Target, single-stranded DNA-binding protein from Pseudomonas: MELKVEVEGIKKSGVSKSNTPYFILACYVVLPGVKHPQACDLFSDKALNPGTYDVPAAFSIKENRPHFELKLSEAKGSKIGQAA

Starting design, an 80-residue minibinder: NNAINARLALYQLKLPFFEAFPGSELMREIARAMLENIPEDQEEFREAIEEADEGMAELYRSVYDRFDEYREELEEYLAQ

In silico complex, binder last:
């Protein structure tokens, strides 16, 4: 499925112990059937410009461990003013 | 390996998901697995807080401090 994510900006950035840059994005996540967008600080391995994105999302259970993947690296922008 | 980050998002957004998909067999399976794994997830979040830099540790702590609340919410959902 895809979720609509409104990126407001980068709240924080850093470098992991493996020398990989990371970002914490201040976002609102729009969930189907939920009245109000959910404010959420999301981990990302990429910086995203402020804007609205369609983001692939999936629930999975791996080795009896549930996961929710919000794949910000695959976000497809509905960016206002961006050329196709 | 970003497995802990996938569980981070799970806890950050789980209650809205249960609201979005009431009565879903998939959501009940996920809720059952979450409840079953809370003790292991608590330990993994504790370890992640100790190993992470300040920014990620703060994010992990925001979930770690709420595991008692998450357990109660999952039990209530599954009792429906």
């Amino acid at each position: 499925m895809e979720l609509k994510v409104e990126v407001e900006g980068i709240k924080k950035s850093g470098v992991s112990k493996s020398n990989t840059p990371y970002f914490i994005l201040a976002c609102y996540v729009v969930l189907p059937g939920v009245k109000h967008p959910q404010a959420c600080d999301l981990f990302s391995d990429k910086a995203l410009n402020p804007g609205t994105y369609d983001v692939p999302a999936a629930f999975s259970i791996k080795e009896n461990r549930p996961h929710f993947e919000l794949k910000l690296s695959e976000a497809k922008g509905s960016k206002i003013g961006q050329a196709a | 390996n970003n497995a802990i980050n996938a569980r981070l998002a799970l806890y950050q957004l789980k209650l809205p998901f249960f609201e979005a998909f009431p009565g879903s067999e998939l959501m009940r399976e996920i809720a059952r697995a979450m409840l079953e794994n809370i003790p292991e997830d608590q330990e993994e979040f504790r370890e992640a807080i100790e190993e992470a830099d300040e920014g990620m540790a703060e994010l992990y702590r925001s979930v770690y401090d709420r595991f008692d609340e998450y357990r109660e919410e999952l039990e209530e959902y599954l009792a429906q």

The site lay mostly on the target's strands. Binder helix 1 covered a largely hydrophobic patch including Leu31, Cys40, Phe59, Pro66 and Phe68. Helix 2 reached target Phe59, Pro66, Asn64 and Arg65, while helix 3 and the preceding loop met target Tyr22, Ile24 and Phe43. All structures and outcomes here were computed, not measured. Each variant was compared with the parent sequence, the best design up to that point.

Binding-wise, the Asn2→Lys/Leu59→Ala variant was predicted to be severely impaired, and no reliable pose emerged. Binder Asn2 had only grazed target Phe43, whereas binder Leu59 had rested on target Ile24. Shortening the leucine may have removed useful packing, but the two substitutions were not separated.

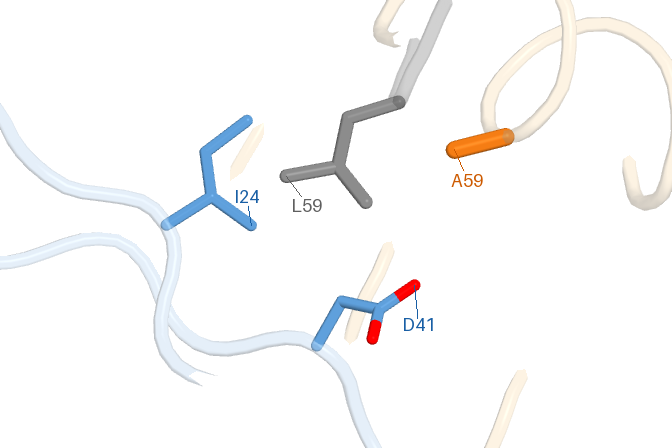
Leu59→Ala beside target Ile24 and Asp41, with the old side chain gray, the new one orange and target residues blue. These views use one predicted model apiece and draw its polar contacts as dashes; the discussion ignores those that don't recur across predictions.

The Ala6→Val/Leu10→Phe variant's predicted binding fell far below the parent sequence's, with no dependable placement. In helix 1, Ala6 had lain against target His67 and made a backbone hydrogen bond with Phe68, while Leu10 had sat among target Phe59, Pro66 and Phe68. Larger side chains may have crowded this close approach.

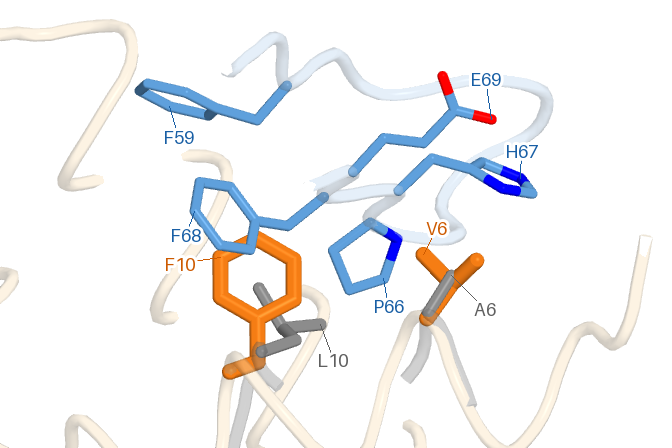
Ala6→Val/Leu10→Phe near target Phe59, Pro66, His67 and Phe68.

Under Leu13→Asn, predicted affinity dropped sharply and the pose became uncertain. The helix 1 leucine had contacted target Cys40 and Phe68, and this sequence apparently could not spare that nonpolar packing.

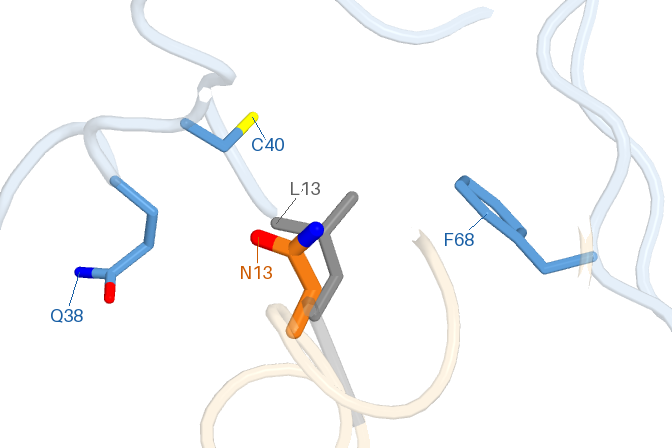
Leu13→Asn with target Gln38, Cys40 and Phe68.

Binding-wise, Lys14→Ala was a predicted improvement. The helix 1 lysine had made no lasting target contact, but alanine settled against target Phe59. Binder Phe17 also traded target Phe68 for Pro32. Removing a long, charged side chain beside an aromatic patch probably let the helix seat better. This became the parent sequence.

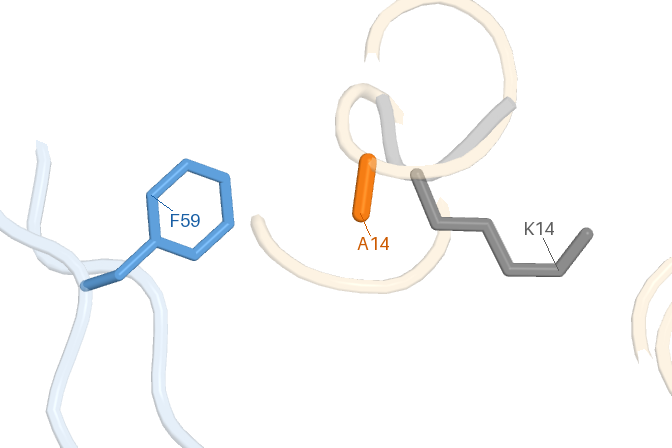
Lys14→Ala beside target Phe59.

On this background, the Leu13→Asn variant's modelled binding underperformed the parent sequence. Asparagine kept the contact with target Phe68 but gave up Val29 and Cys40, consistent with a shorter, polar group covering less of the patch. Binder Glu58 also lost its salt bridge to target Lys12.

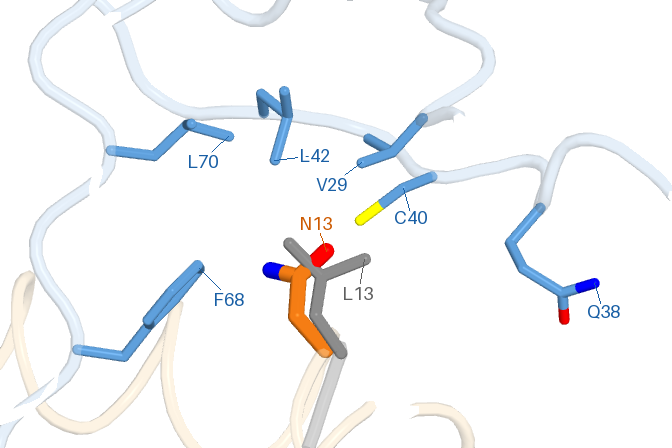
Leu13→Asn among target Val29, Cys40 and Phe68.

Under Ala6→Val/Asp53→Arg/Leu59→His, computed affinity fell steeply. Binder Val6 only brushed target His67 and Phe68, without the backbone hydrogen bond. In the binder's loop, Arg53 lost aspartate's hydrogen bond and packing with target Tyr22. Binder His59 kept target Asp41 but left Ile24 and Phe43. Any of these losses could have contributed.

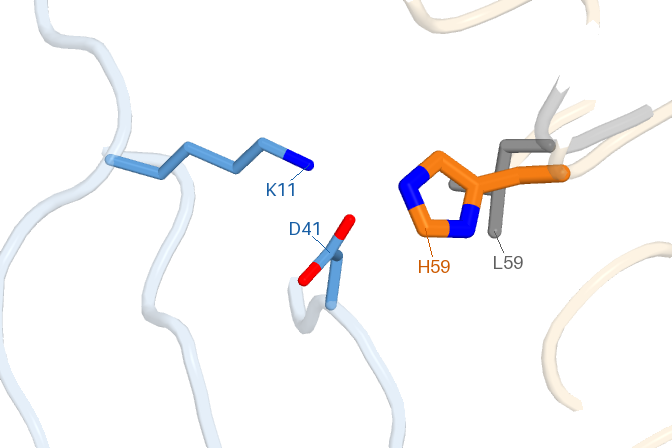
Leu59→His near target Lys11 and Asp41, with the old binder laid onto the new pose.

Binding-wise, Met27→Phe/Gly55→Asn was predicted to be better. In helix 2, Phe27 kept methionine's contact with target Phe59, now ring against ring. In helix 3, Gly55 had scarcely reached the target, whereas asparagine lay against target Lys12 and Tyr22 and hydrogen-bonded to the Ser13 backbone. Either could explain the gain, and both were carried forward.

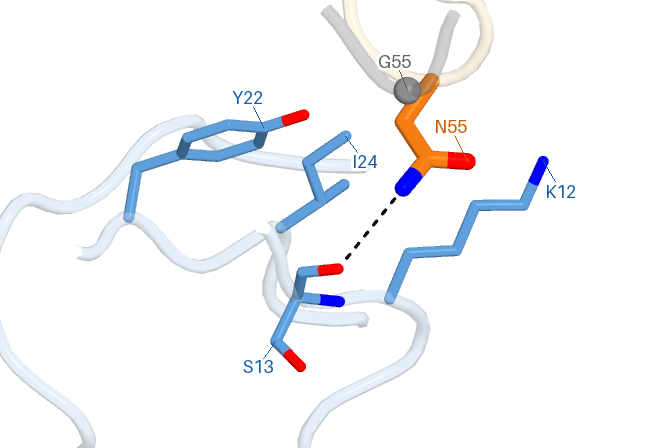
Gly55→Asn with target Lys12, Ser13, Tyr22 and Ile24.

The Arg7→Ala/Leu13→Asn variant's predicted binding trailed the parent sequence. In helix 1, alanine removed a like-charge pairing with target Arg65, but also the hydrogen bond and most contact with His67. Binder Asn13 touched target Phe68 and Leu70 but lost Val29 and Cys40. These losses seemingly outweighed any electrostatic relief.

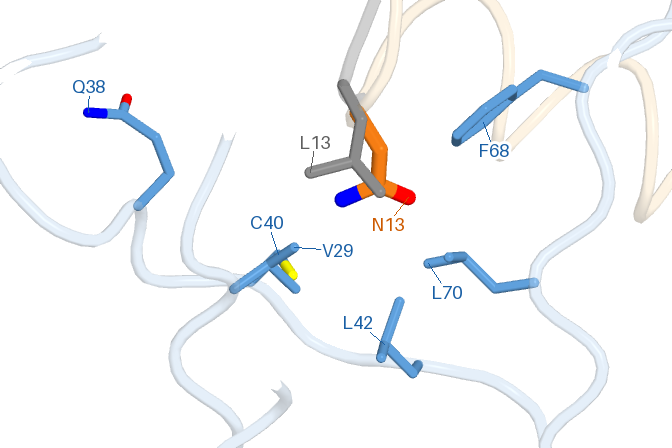
Leu13→Asn near target Val29, Cys40, Phe68 and Leu70.

Under Leu13→Asn/Phe18→Ile, modelled affinity moved downward. Binder Ile18, in helix 1, kept phenylalanine's contact with target Phe59, while Asn13 again left target Val29 and Cys40. The backbone hydrogen bond between binder Ala6 and target Phe68 disappeared too, suggesting that the helix had shifted.

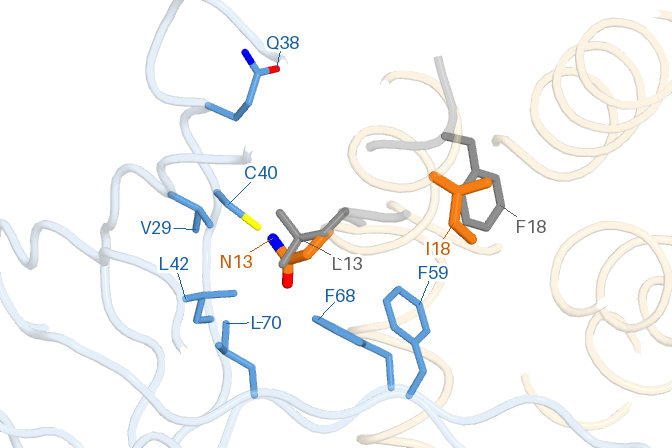
Leu13→Asn/Phe18→Ile with target Val29, Cys40, Phe59 and Phe68.

Binding-wise, Ala9→Leu/Phe17→Arg/Glu58→Asp was predicted to be impaired. Binder Leu9 gained packing with target Phe68 and Leu70. However, binder Phe17 had contacted target Met1, Leu3, Leu31, Pro32 and Phe59, and arginine reached only Val34, plausibly because its charge suited that hydrophobic cluster poorly. The shorter binder Asp58 also lost the salt bridge to target Lys12.

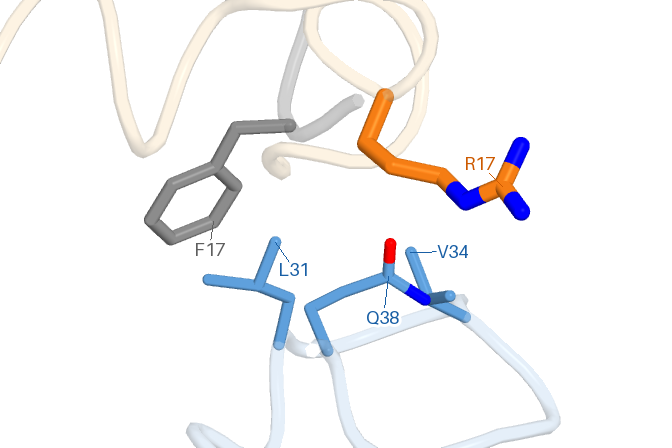
Phe17→Arg near target Leu31, Val34 and Gln38, with the old binder laid onto the new pose.

The Leu13→Asn/Phe17→Met/Phe18→Ile variant's predicted binding outperformed the parent sequence. Binder Met17 kept target Met1, Pro32 and Phe59, exchanging Leu3 and Leu31 for Phe68. Binder Asn13 retained only target Phe68, and Ile18 stayed on Phe59. Because Leu13→Asn/Phe18→Ile had fared worse on the same parent, methionine made the difference in this combination, perhaps by flexing to fit where a rigid ring could not. All three substitutions were carried forward.

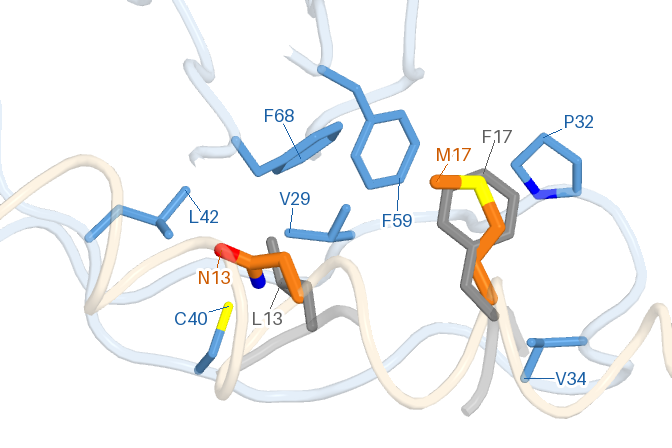
Phe17→Met and Leu13→Asn with target Pro32, Cys40, Phe59 and Phe68.

Under Leu10→Ile/Glu44→His/Glu58→Asp, computed affinity declined heavily. Binder Ile10 kept leucine's partners and added target His67, but binder Ala6 and Arg7 lost their hydrogen bonds to target Phe68 and His67, respectively. Branching near the backbone may have displaced the helix. In helix 2, His44 gave up the salt bridge to target Arg65, although binder Asp58 preserved the one to Lys12.

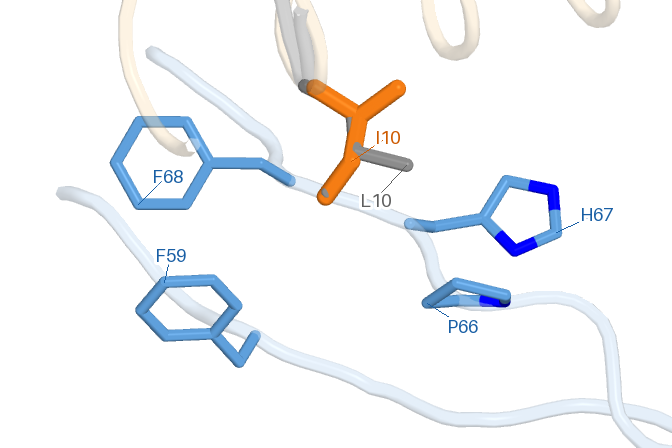
Leu10→Ile among target Phe59, Pro66, His67 and Phe68.

Binding-wise, Asp53→Trp was predicted to be far poorer, leaving no trustworthy pose. The loop aspartate had nestled against target Tyr22 and hydrogen-bonded to it. Tryptophan, like arginine earlier, probably could not reproduce that compact polar fit.

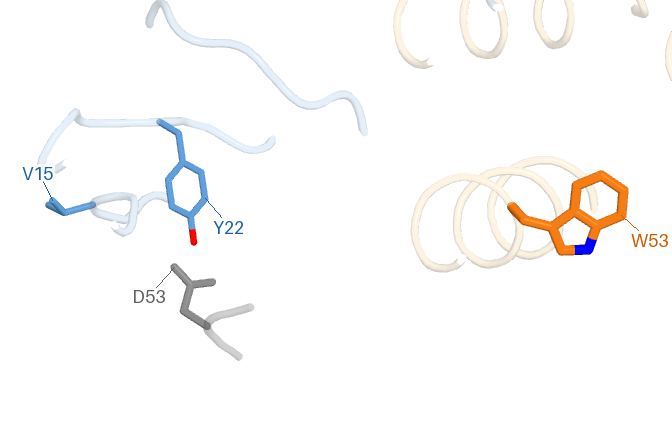
Asp53→Trp near target Val15 and Tyr22, with the variant laid onto the earlier design's pose.

The Leu10→Ala/Glu51→Arg/Leu59→Ser variant's modelled binding fell well short of the parent sequence, and its placement was unresolved. Binder Leu10 had filled the space by target Phe59, Pro66 and Phe68, and binder Leu59 had touched target Asp41. The backbone of binder Glu51 had hydrogen-bonded to target Lys17. Lost packing and a positive charge near that lysine were both plausible causes.

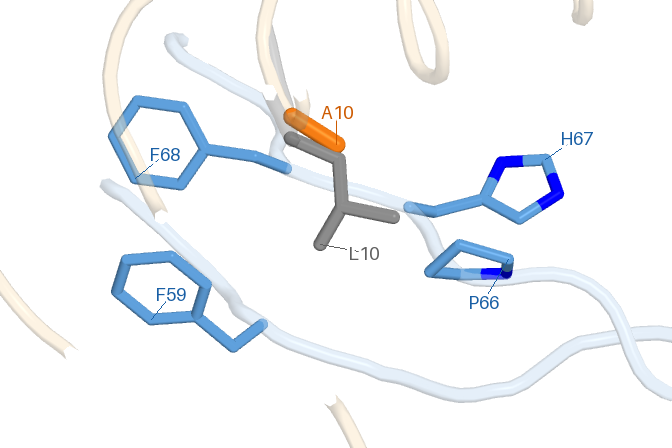
Leu10→Ala with target Phe59, Pro66, His67 and Phe68.

Under Asn13→Phe, predicted affinity dropped sharply. Asparagine had touched only target Phe68, while the ring added Val29, Leu31, Cys40 and Leu42. The contacts did not explain the decline, though the ring may have been too bulky.

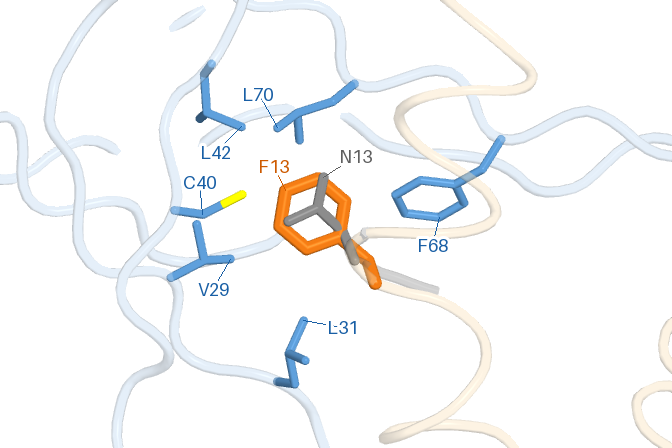
Asn13→Phe among target Val29, Leu31, Cys40, Leu42 and Phe68.

Binding-wise, Arg7→Ala/Ile38→Leu was predicted to be weaker. Binder position 38, in helix 2, made no persistent target contact with either side chain. Binder Ala7 again lost the hydrogen bond to target His67, the likelier cause, although an effect of Leu38 within the binder remained possible.

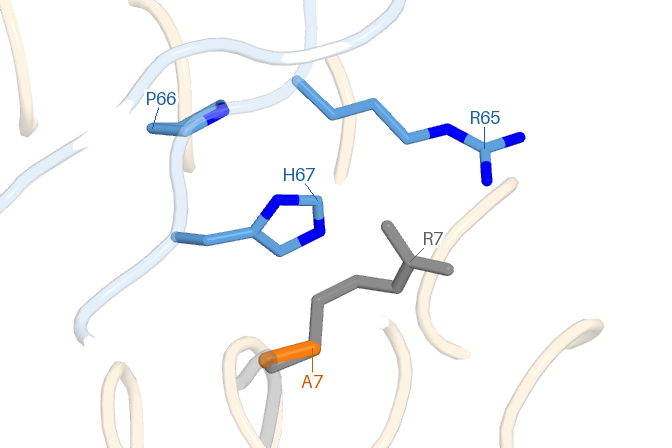
Arg7→Ala near target Arg65, Pro66 and His67.

The Ile30→Leu variant's predicted binding roughly paralleled the parent sequence. In helix 2, leucine kept target Phe59 and added Ile61, while binder Asn5 and Arg7 lost packing with target Phe43 and His67, respectively. The position seemed to accept either isomer, and the parent sequence was retained.

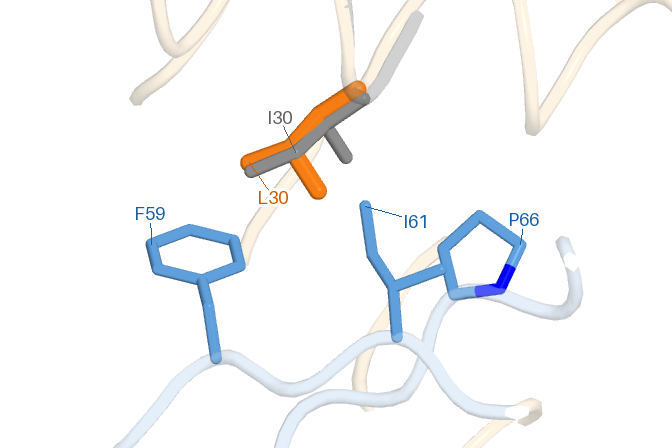
Ile30→Leu with target Phe59, Ile61 and Pro66.

The best design carried Leu13→Asn/Lys14→Ala/Phe17→Met/Phe18→Ile/Met27→Phe/Gly55→Asn. Its predicted binding was far better than the starting design's, and its interface was modelled with confidence.

Final sequence: NNAINARLALYQNALPMIEAFPGSELFREIARAMLENIPEDQEEFREAIEEADENMAELYRSVYDRFDEYREELEEYLAQ

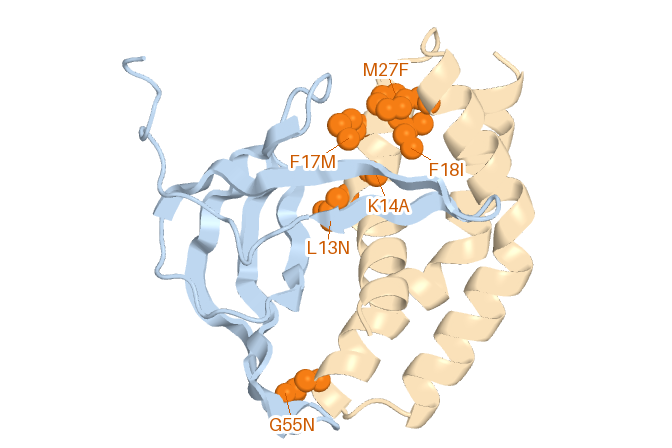
The whole final complex, with the target pale blue, the binder pale orange and side chains that differ from the start as orange spheres.

The predictions favored close, largely nonpolar coverage of target Phe59, Pro66 and Phe68. On the binder, that meant alanine at 6 and 14, leucine at 10, flexible methionine at 17, and hydrophobic residues at 18, 27 and 30. Position 13 depended on its neighbors: asparagine replaced leucine successfully only alongside Met17 and Ile18.

Around that core, the favored designs paired binder Arg7 with target His67, binder Asp41 and Glu44 with target Arg65, binder Asp53 with target Tyr22, binder Asn55 with the target Ser13 backbone, and binder Glu58 with target Lys12. They also kept binder Leu59. Several of these preferences rested only on combined substitutions or retained contacts.

The clearest things to avoid, according to the predictions, were lysine at binder position 14, phenylalanine at 13 and tryptophan at 53. Variants that enlarged Ala6, shortened Arg7, replaced Leu10 or Leu59, or put a charge at 17 also fared worse. Side chains that fitted the available space appeared to matter more than added contacts.